The target is the anti-sigma F factor antagonist from Eubacteriales.

Target sequence: MKFELARSGNLLIVQVAGELDHHFADEIRMRIDAEIMKPPVRNILFDFNRLSFMDSSGIGMIMGRYKKIKALGGKAWIICNNPNATRILEMSGVFKFIEKCRDVHDAV

Starting minibinder: PNLSFEVLYKEIEPKLEGGYPEEDVRKVYENNRGRFEAFGREIKEKGLNYQQAFDVAEKEIKKIDKEDKITPDEQFILFLFFRAVIKRVLS

The predicted pose of the binder on its target:
Amino acid sequence: MKFELARSGNLLIVQVAGELDHHFADEIRMRIDAEIMKPPVRNILFDFNRLSFMDSSGIGMIMGRYKKIKALGGKAWIICNNPNATRILEMSGVFKFIEKCRDVHDAV
Amino acid sequence: PNLSFEVLYKEIEPKLEGGYPEEDVRKVYENNRGRFEAFGREIKEKGLNYQQAFDVAEKEIKKIDKEDKITPDEQFILFLFFRAVIKRVLS
Repeated sequence: MKFELARSGNLLIVQVAGELDHHFADEIRMRIDAEIMKPPVRNILFDFNRLSFMDSSGIGMIMGRYKKIKALGGKAWIICNNPNATRILEMSGVFKFIEKCRDVHDAV
Repeated sequence: PNLSFEVLYKEIEPKLEGGYPEEDVRKVYENNRGRFEAFGREIKEKGLNYQQAFDVAEKEIKKIDKEDKITPDEQFILFLFFRAVIKRVLS
């Protein structure tokens, strides 16, 4: 499992590879929250193209970050081509809050 | 197994990250208590494994969404409750 944070203007890009479980969800949450406190971050994109698994802790982390971004007046996007992760995101209703896109060009 | 609000809420509350008043979460539970109880019984009676129980939960959430016009917040809370029921019954 690994993750990377990158910035493109006001957009924070969170790339996650491997399994997003409760241990790694806590770490990613802390790192994203630290970045959200730094201007000019206002928008977030979760890049899950290399994600192999996600549990409900991962969903909670995503929803929590969405609410923080929304409070800043920003938007959130998810890139996800993994069928199993897409299923969990759909079941949880995440795509009713967060726009699904194919790549970073669709977000900005 | 015990599927009371108090037991299930303890399981899901950390994943809510304080984003929902407890009273709103309790309302979702109370509106769906019978569904959670029936779901738990189905897991036990049919001897479902984790993946099979997850498949049933997916169908139930879709059905509730169609029938009750639930809000996106309610769907997220429902998802967490159904996952908590699976954990309680199969643990």

Every structure here, and every gain, loss or tie in affinity, is a computational estimate rather than a measurement.

The first mutant modifies the binder through E17Y, and its predicted affinity falls far below that of the start, our initial reference. E17 sits in a binder loop and forms salt bridges with target R29 and R65. With tyrosine there, the complex can't be modelled reliably. A bulky, neutral ring is probably a poor substitute for a carboxylate that reaches these arginines, so E17 stays.

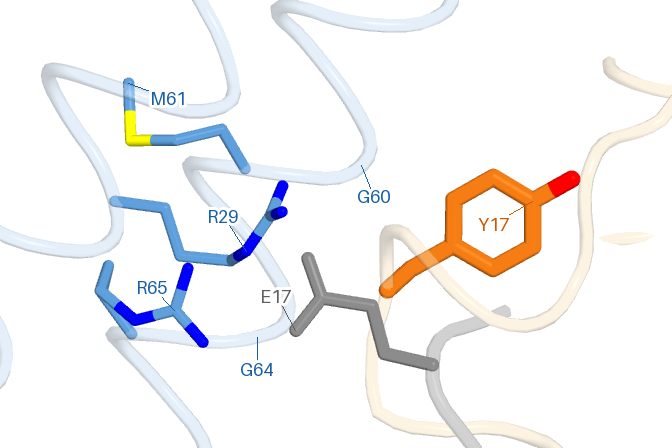
E17Y near target R29, M61 and R65, with the old side chain in gray, the new one in orange and target residues in blue. Each close-up shows one of several predicted models, with close polar atoms joined by dashes; some don't hold up in repeat predictions, and the text doesn't count them.

Following G19N, predicted affinity increases over the reference. This loop glycine has no consistent contact with the target, whereas asparagine rests against target K67, which binder Y20 stops packing against. The short polar side chain may suit that lysine better, though one contact is really being traded for another. G19N is kept, and this mutant becomes the reference.

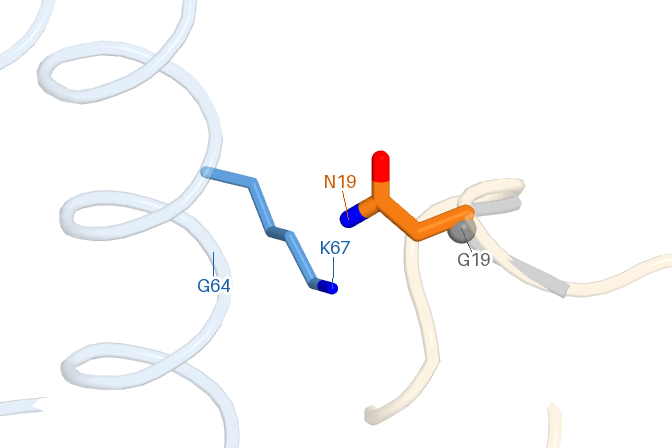
G19N beside target G64 and K67.

The computed affinity conferred by D73E trails that of the reference. D73, in binder helix 4, pairs with target K67 and touches target F97. Glutamate keeps the F97 contact but loses the salt bridge, and a backbone hydrogen bond between binder F76 and target S92 also goes. Since the charge is the same, the extra methylene likely puts the carboxylate out of position. D73 is retained.

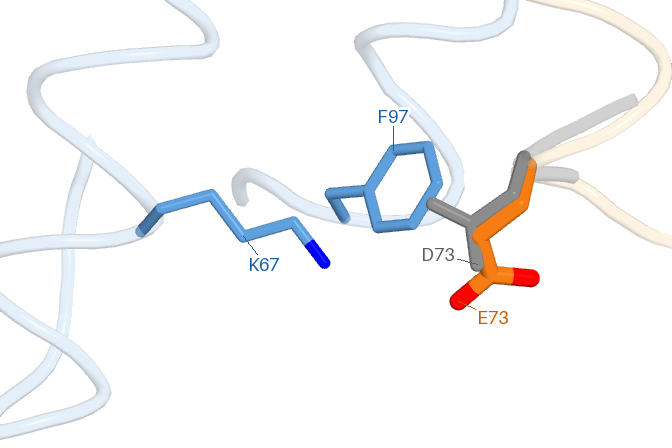
D73E with target K67 and F97.

Q75R versus the reference: about equivalent in predicted binding. Q75, in binder helix 4, hydrogen-bonds to target K96 and to the backbone of target E90 and M91, while lying against S92 and G93. Arginine preserves the bonds to that backbone and the G93 contact, which may be why it is tolerated despite bringing a positive charge near K96. The bond from binder F76 to target S92 disappears here too, at no evident cost. The mutation isn't carried forward.

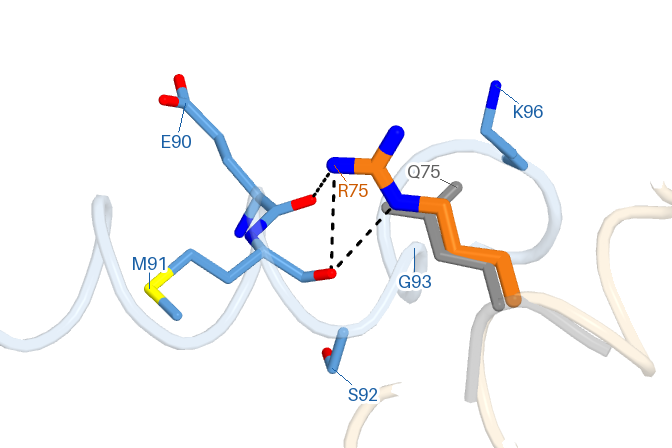
Q75R alongside target E90, M91, S92, G93 and K96.

Within the binder, F76L sharply decreases predicted affinity. F76 projects from helix 4 onto target I59 and M63, a hydrophobic patch on a helix, and the leucine mutant has no dependable binding mode. Leucine is also hydrophobic, so the ring's reach and shape seem to matter beyond its greasiness. The reference is unchanged.

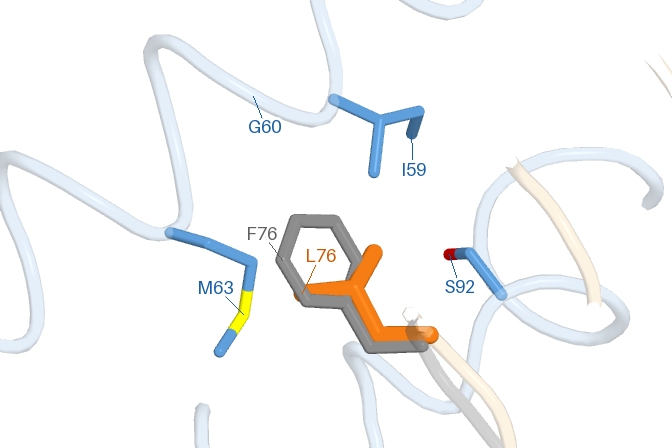
F76L laid onto the reference pose, with target I59, G60, M63 and S92.

With F54D as the modification, expected affinity falls steeply. F54, in binder helix 3, lies against target R87, I88 and M91, and no convincing complex emerges once it is aspartate. An acid might look like a partner for R87, but it would also strip nonpolar cover from I88 and M91 and put a charge beside them. That probably accounts for the loss, and F54 stays.

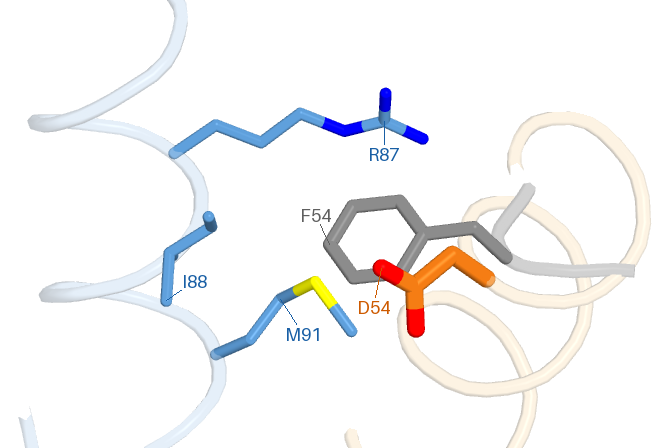
F54D superimposed on the reference pose, near target R87, I88 and M91.

After E17D, predicted affinity decreases greatly relative to the reference. Binder E17 is salt-bridged to target R65 in this reference, while the aspartate mutant can't be placed on the target with any certainty. Taken with E17Y, this suggests that the loop needs both a negative charge and glutamate's length to deliver it. E17 is kept.

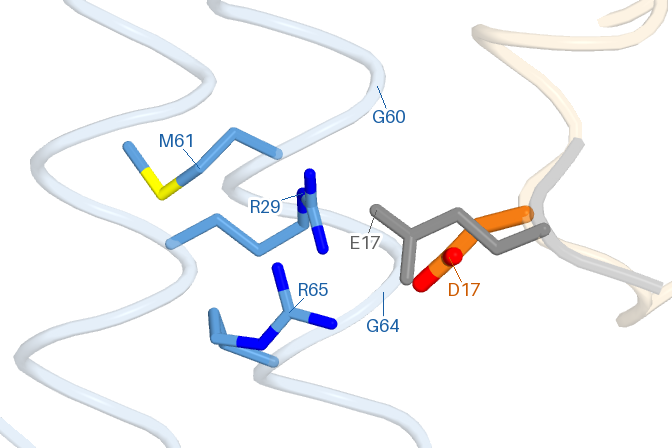
E17D overlaid on the reference pose, with target R29, M61 and R65.

The affinity predicted for E58Y is below the reference's. E58, in binder helix 3, touches target R87 and M91 and forms a salt bridge with the arginine. Tyrosine holds only the M91 contact, and binder F76 loses its backbone bond to target S92. It is tempting to blame the missing salt bridge, but size changes along with charge, and the large ring may simply fit badly. The mutation is dropped.

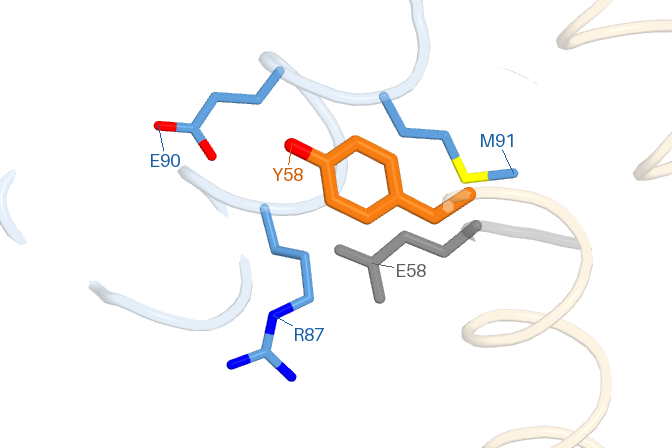
E58Y next to target R87, E90 and M91.

F79L against the reference: much weaker, by prediction. From binder helix 4, F79 spans target S56, I59, I88, M91 and S92, bridging two target helices. The leucine mutant gives no trustworthy arrangement of the two chains. Presumably the smaller side chain can't fill that space as the flat ring does, so F79 remains.

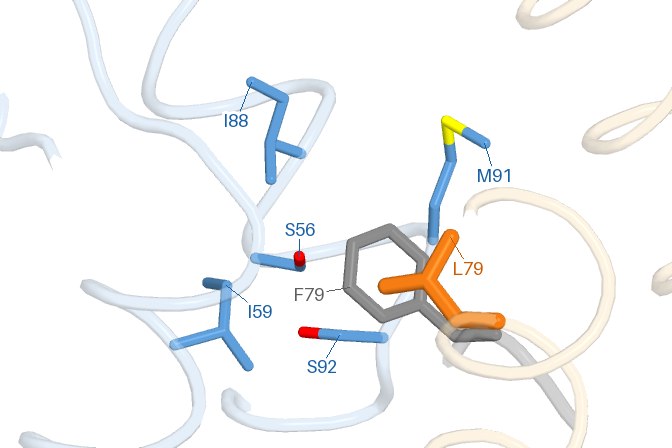
F79L placed on the reference pose among target S56, I59, I88, M91 and S92.

In the binder, the P72M change greatly reduces computed affinity. P72 lies at the start of helix 4 against target K96 and F97, and with methionine the binding mode becomes uncertain. Proline is compact and restricts the backbone, so it may both set up the helix and fit where a long, flexible chain can't. P72 is retained.

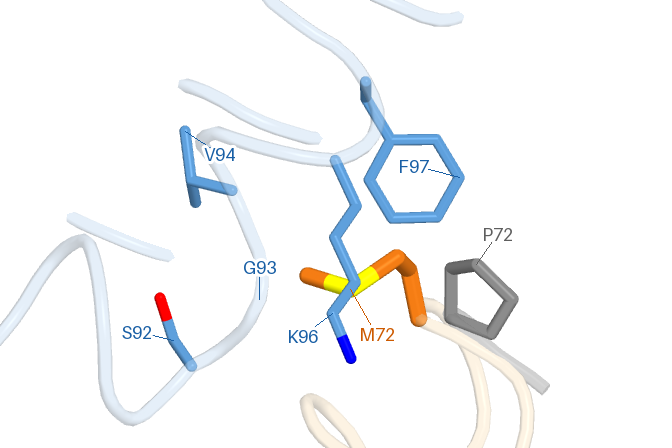
P72M mapped onto the reference pose, near target G93, V94, K96 and F97.

When the binder is modified by K15E, its predicted affinity rises. K15, in helix 1, hydrogen-bonds to target S56 and touches both S56 and S57. Glutamate lies against target G60 instead, while binder F54 and R83 pick up contacts with S56, R83 also bonding to its backbone. The benefit may come from this rearrangement, or from placing an acid near the target's arginines, although E15 makes no salt bridge here. This mutant is the new reference.

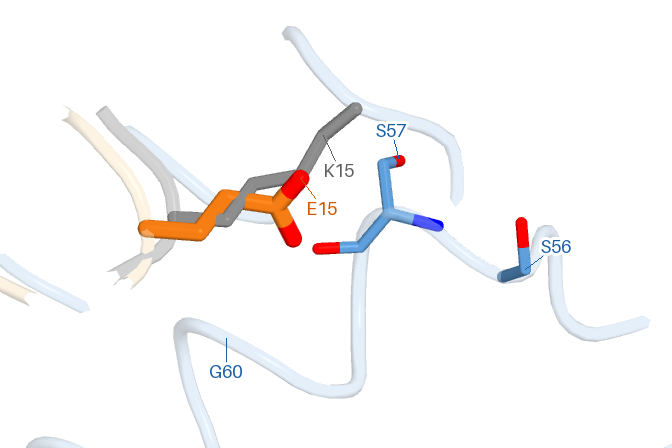
K15E with target S56, S57 and G60.

Following Q75W, modelled affinity stays about level with the reference. Tryptophan keeps the hydrogen bond to the backbone of target M91 and lies against target G93 and K96, but gives up glutamine's bonds to E90 and K96. Binder F54, E58 and I61 also lose packing against target I88, R87 and M91, respectively. The broad ring may make up for those losses, but with no net gain Q75 stays.

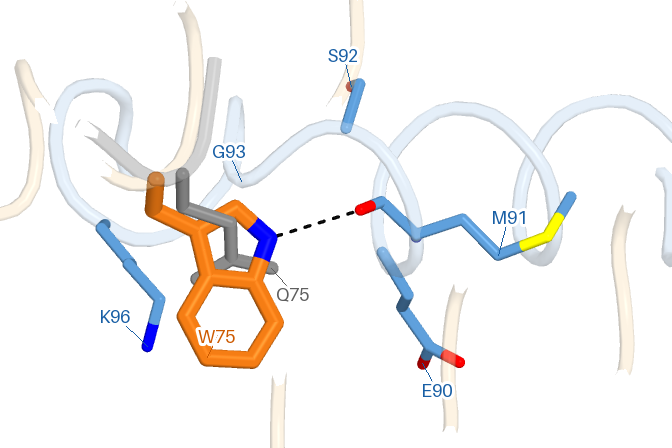
Q75W beside target E90, M91, G93 and K96.

The predicted affinity conferred by A57L roughly equals the reference's. A57, in binder helix 3, only grazes target M91, and leucine makes fuller contact. Meanwhile binder I61 comes off M91 and binder F79 comes off target I88, so the added bulk appears just to redistribute the packing. A57L isn't adopted.

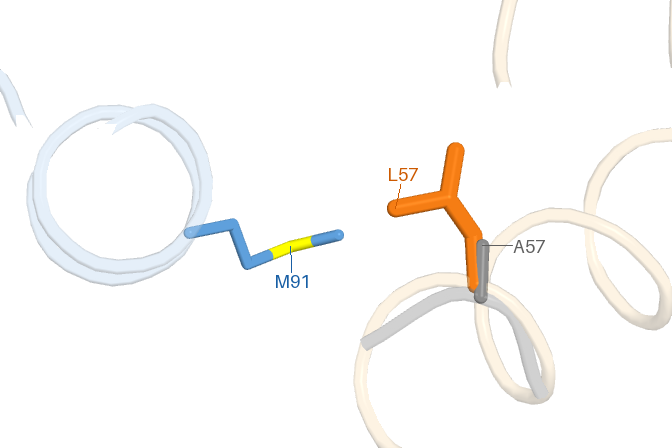
A57L next to target M91.

R83M versus the reference: stronger predicted binding. R83, in binder helix 4, touches and hydrogen-bonds to target S56. Methionine gives up the hydrogen bonds but contacts both S56 and target M91. Elsewhere, binder E15 gains a salt bridge to target R29 and a contact with S57, and binder E17 settles against R29. Binder F54 leaves S56, and binder F76 loses its backbone bond to target S92. A neutral, flexible chain plausibly suits the edge of the hydrophobic patch, and shedding a positive charge may help against this basic surface. R83M joins the reference.

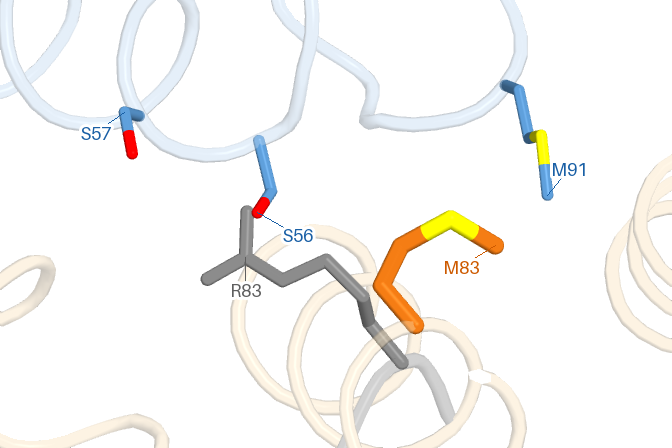
R83M with target S56, S57 and M91.

Modified through F54I, the binder holds about steady in predicted affinity. Isoleucine keeps the contacts with target I88 and M91 but not R87. Binder M83 loses touch with M91, while binder F76 regains its backbone bond to target S92. Set beside F54D, this suggests that position 54 needs hydrophobic bulk but not necessarily a ring. The reference keeps F54.

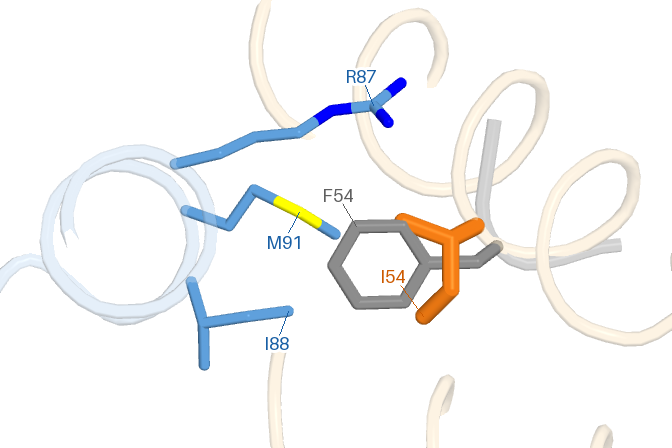
F54I near target R87, I88 and M91.

Following F76Q, expected affinity decreases from the reference level. Binder F76 covers target I59, G60 and M63. Glutamine keeps only M63 of these, adding a contact with target F97 and a hydrogen bond to the S92 backbone. Binder E15 also loses its salt bridge to target R29 and touches S56. The new contacts may help glutamine hold a pose where leucine couldn't, but they apparently don't replace the ring's packing. F76 stays.

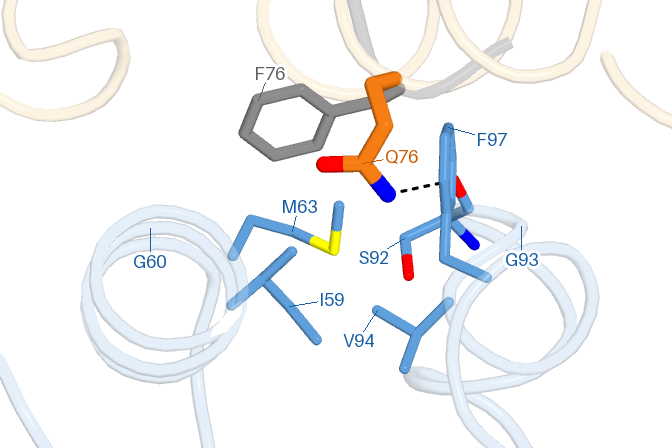
F76Q among target I59, G60, M63, S92 and F97.

The computed affinity with E58S is about the same as the reference's. Serine still touches target M91 but loses the salt bridge to target R87, and binder M83 slips off M91. That bridge therefore looks dispensable, perhaps because binder D55 also pairs with R87, which makes bulk the likelier problem with E58Y. The reference is unchanged.

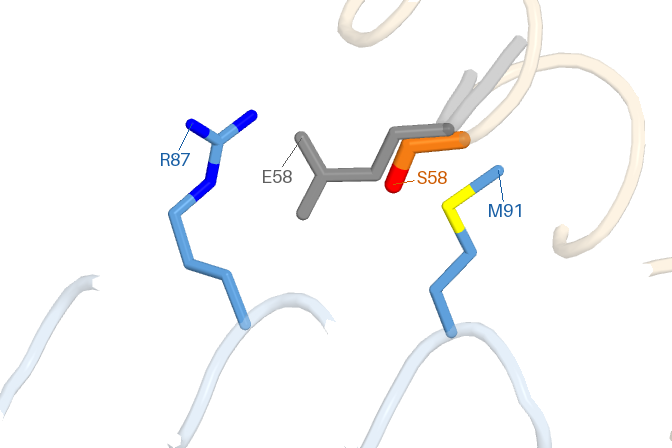
E58S beside target R87 and M91.

F79I compared with the reference: far weaker in predicted binding. Isoleucine keeps target M91 and S92 but no longer reaches S56, I59 or I88. Binder E15 and L80 gain contacts with target S56, and binder M83 shifts from target M91 to target D55. Binder E17 loses its packing against target R29, and binder Q75 its bond to the target E90 backbone. As with leucine, a smaller aliphatic side chain seems unable to span both target helices, so F79 is kept.

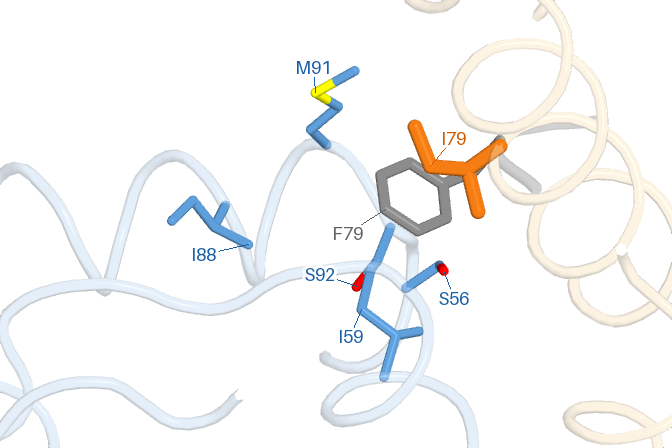
F79I with target S56, I59, I88, M91 and S92.

The best design overall carries G19N, K15E and R83M. Its interface is modelled with confidence, and it is predicted to bind far better than the start.

Final sequence: PNLSFEVLYKEIEPELEGNYPEEDVRKVYENNRGRFEAFGREIKEKGLNYQQAFDVAEKEIKKIDKEDKITPDEQFILFLFFMAVIKRVLS

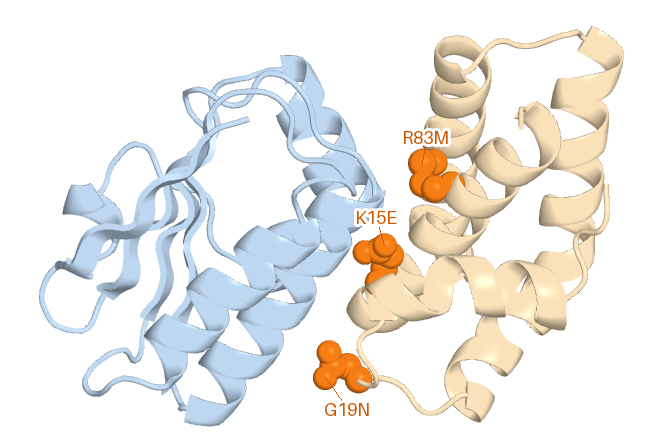
The whole final complex, with the target in pale blue, the binder in pale orange and the side chains that differ from the start as orange spheres.

For this target, the predictions favor an aromatic core with an acidic rim. Binder F76 and F79 cover the surface around target I59, M63, I88 and M91, and neither tolerates the smaller replacements tried. Around them, the favored binder has a hydrophobic residue at 54 (phenylalanine or isoleucine), methionine rather than arginine at 83, and proline at 72.

On the rim, length appears to matter as well as charge. The predictions prefer binder E17 for target R29 and R65, but the shorter D73 for target K67. They also favor glutamate over lysine at binder position 15, and asparagine over glycine at 19. Binder positions 57 and 75 accept the substitutions tried without benefit, and 58 accepts serine. The changes to avoid are shrinking the core rings, putting an acid at 54 or a bulky ring at 58, swapping P72 for a long chain, and altering the reach of the acids at 17 and 73.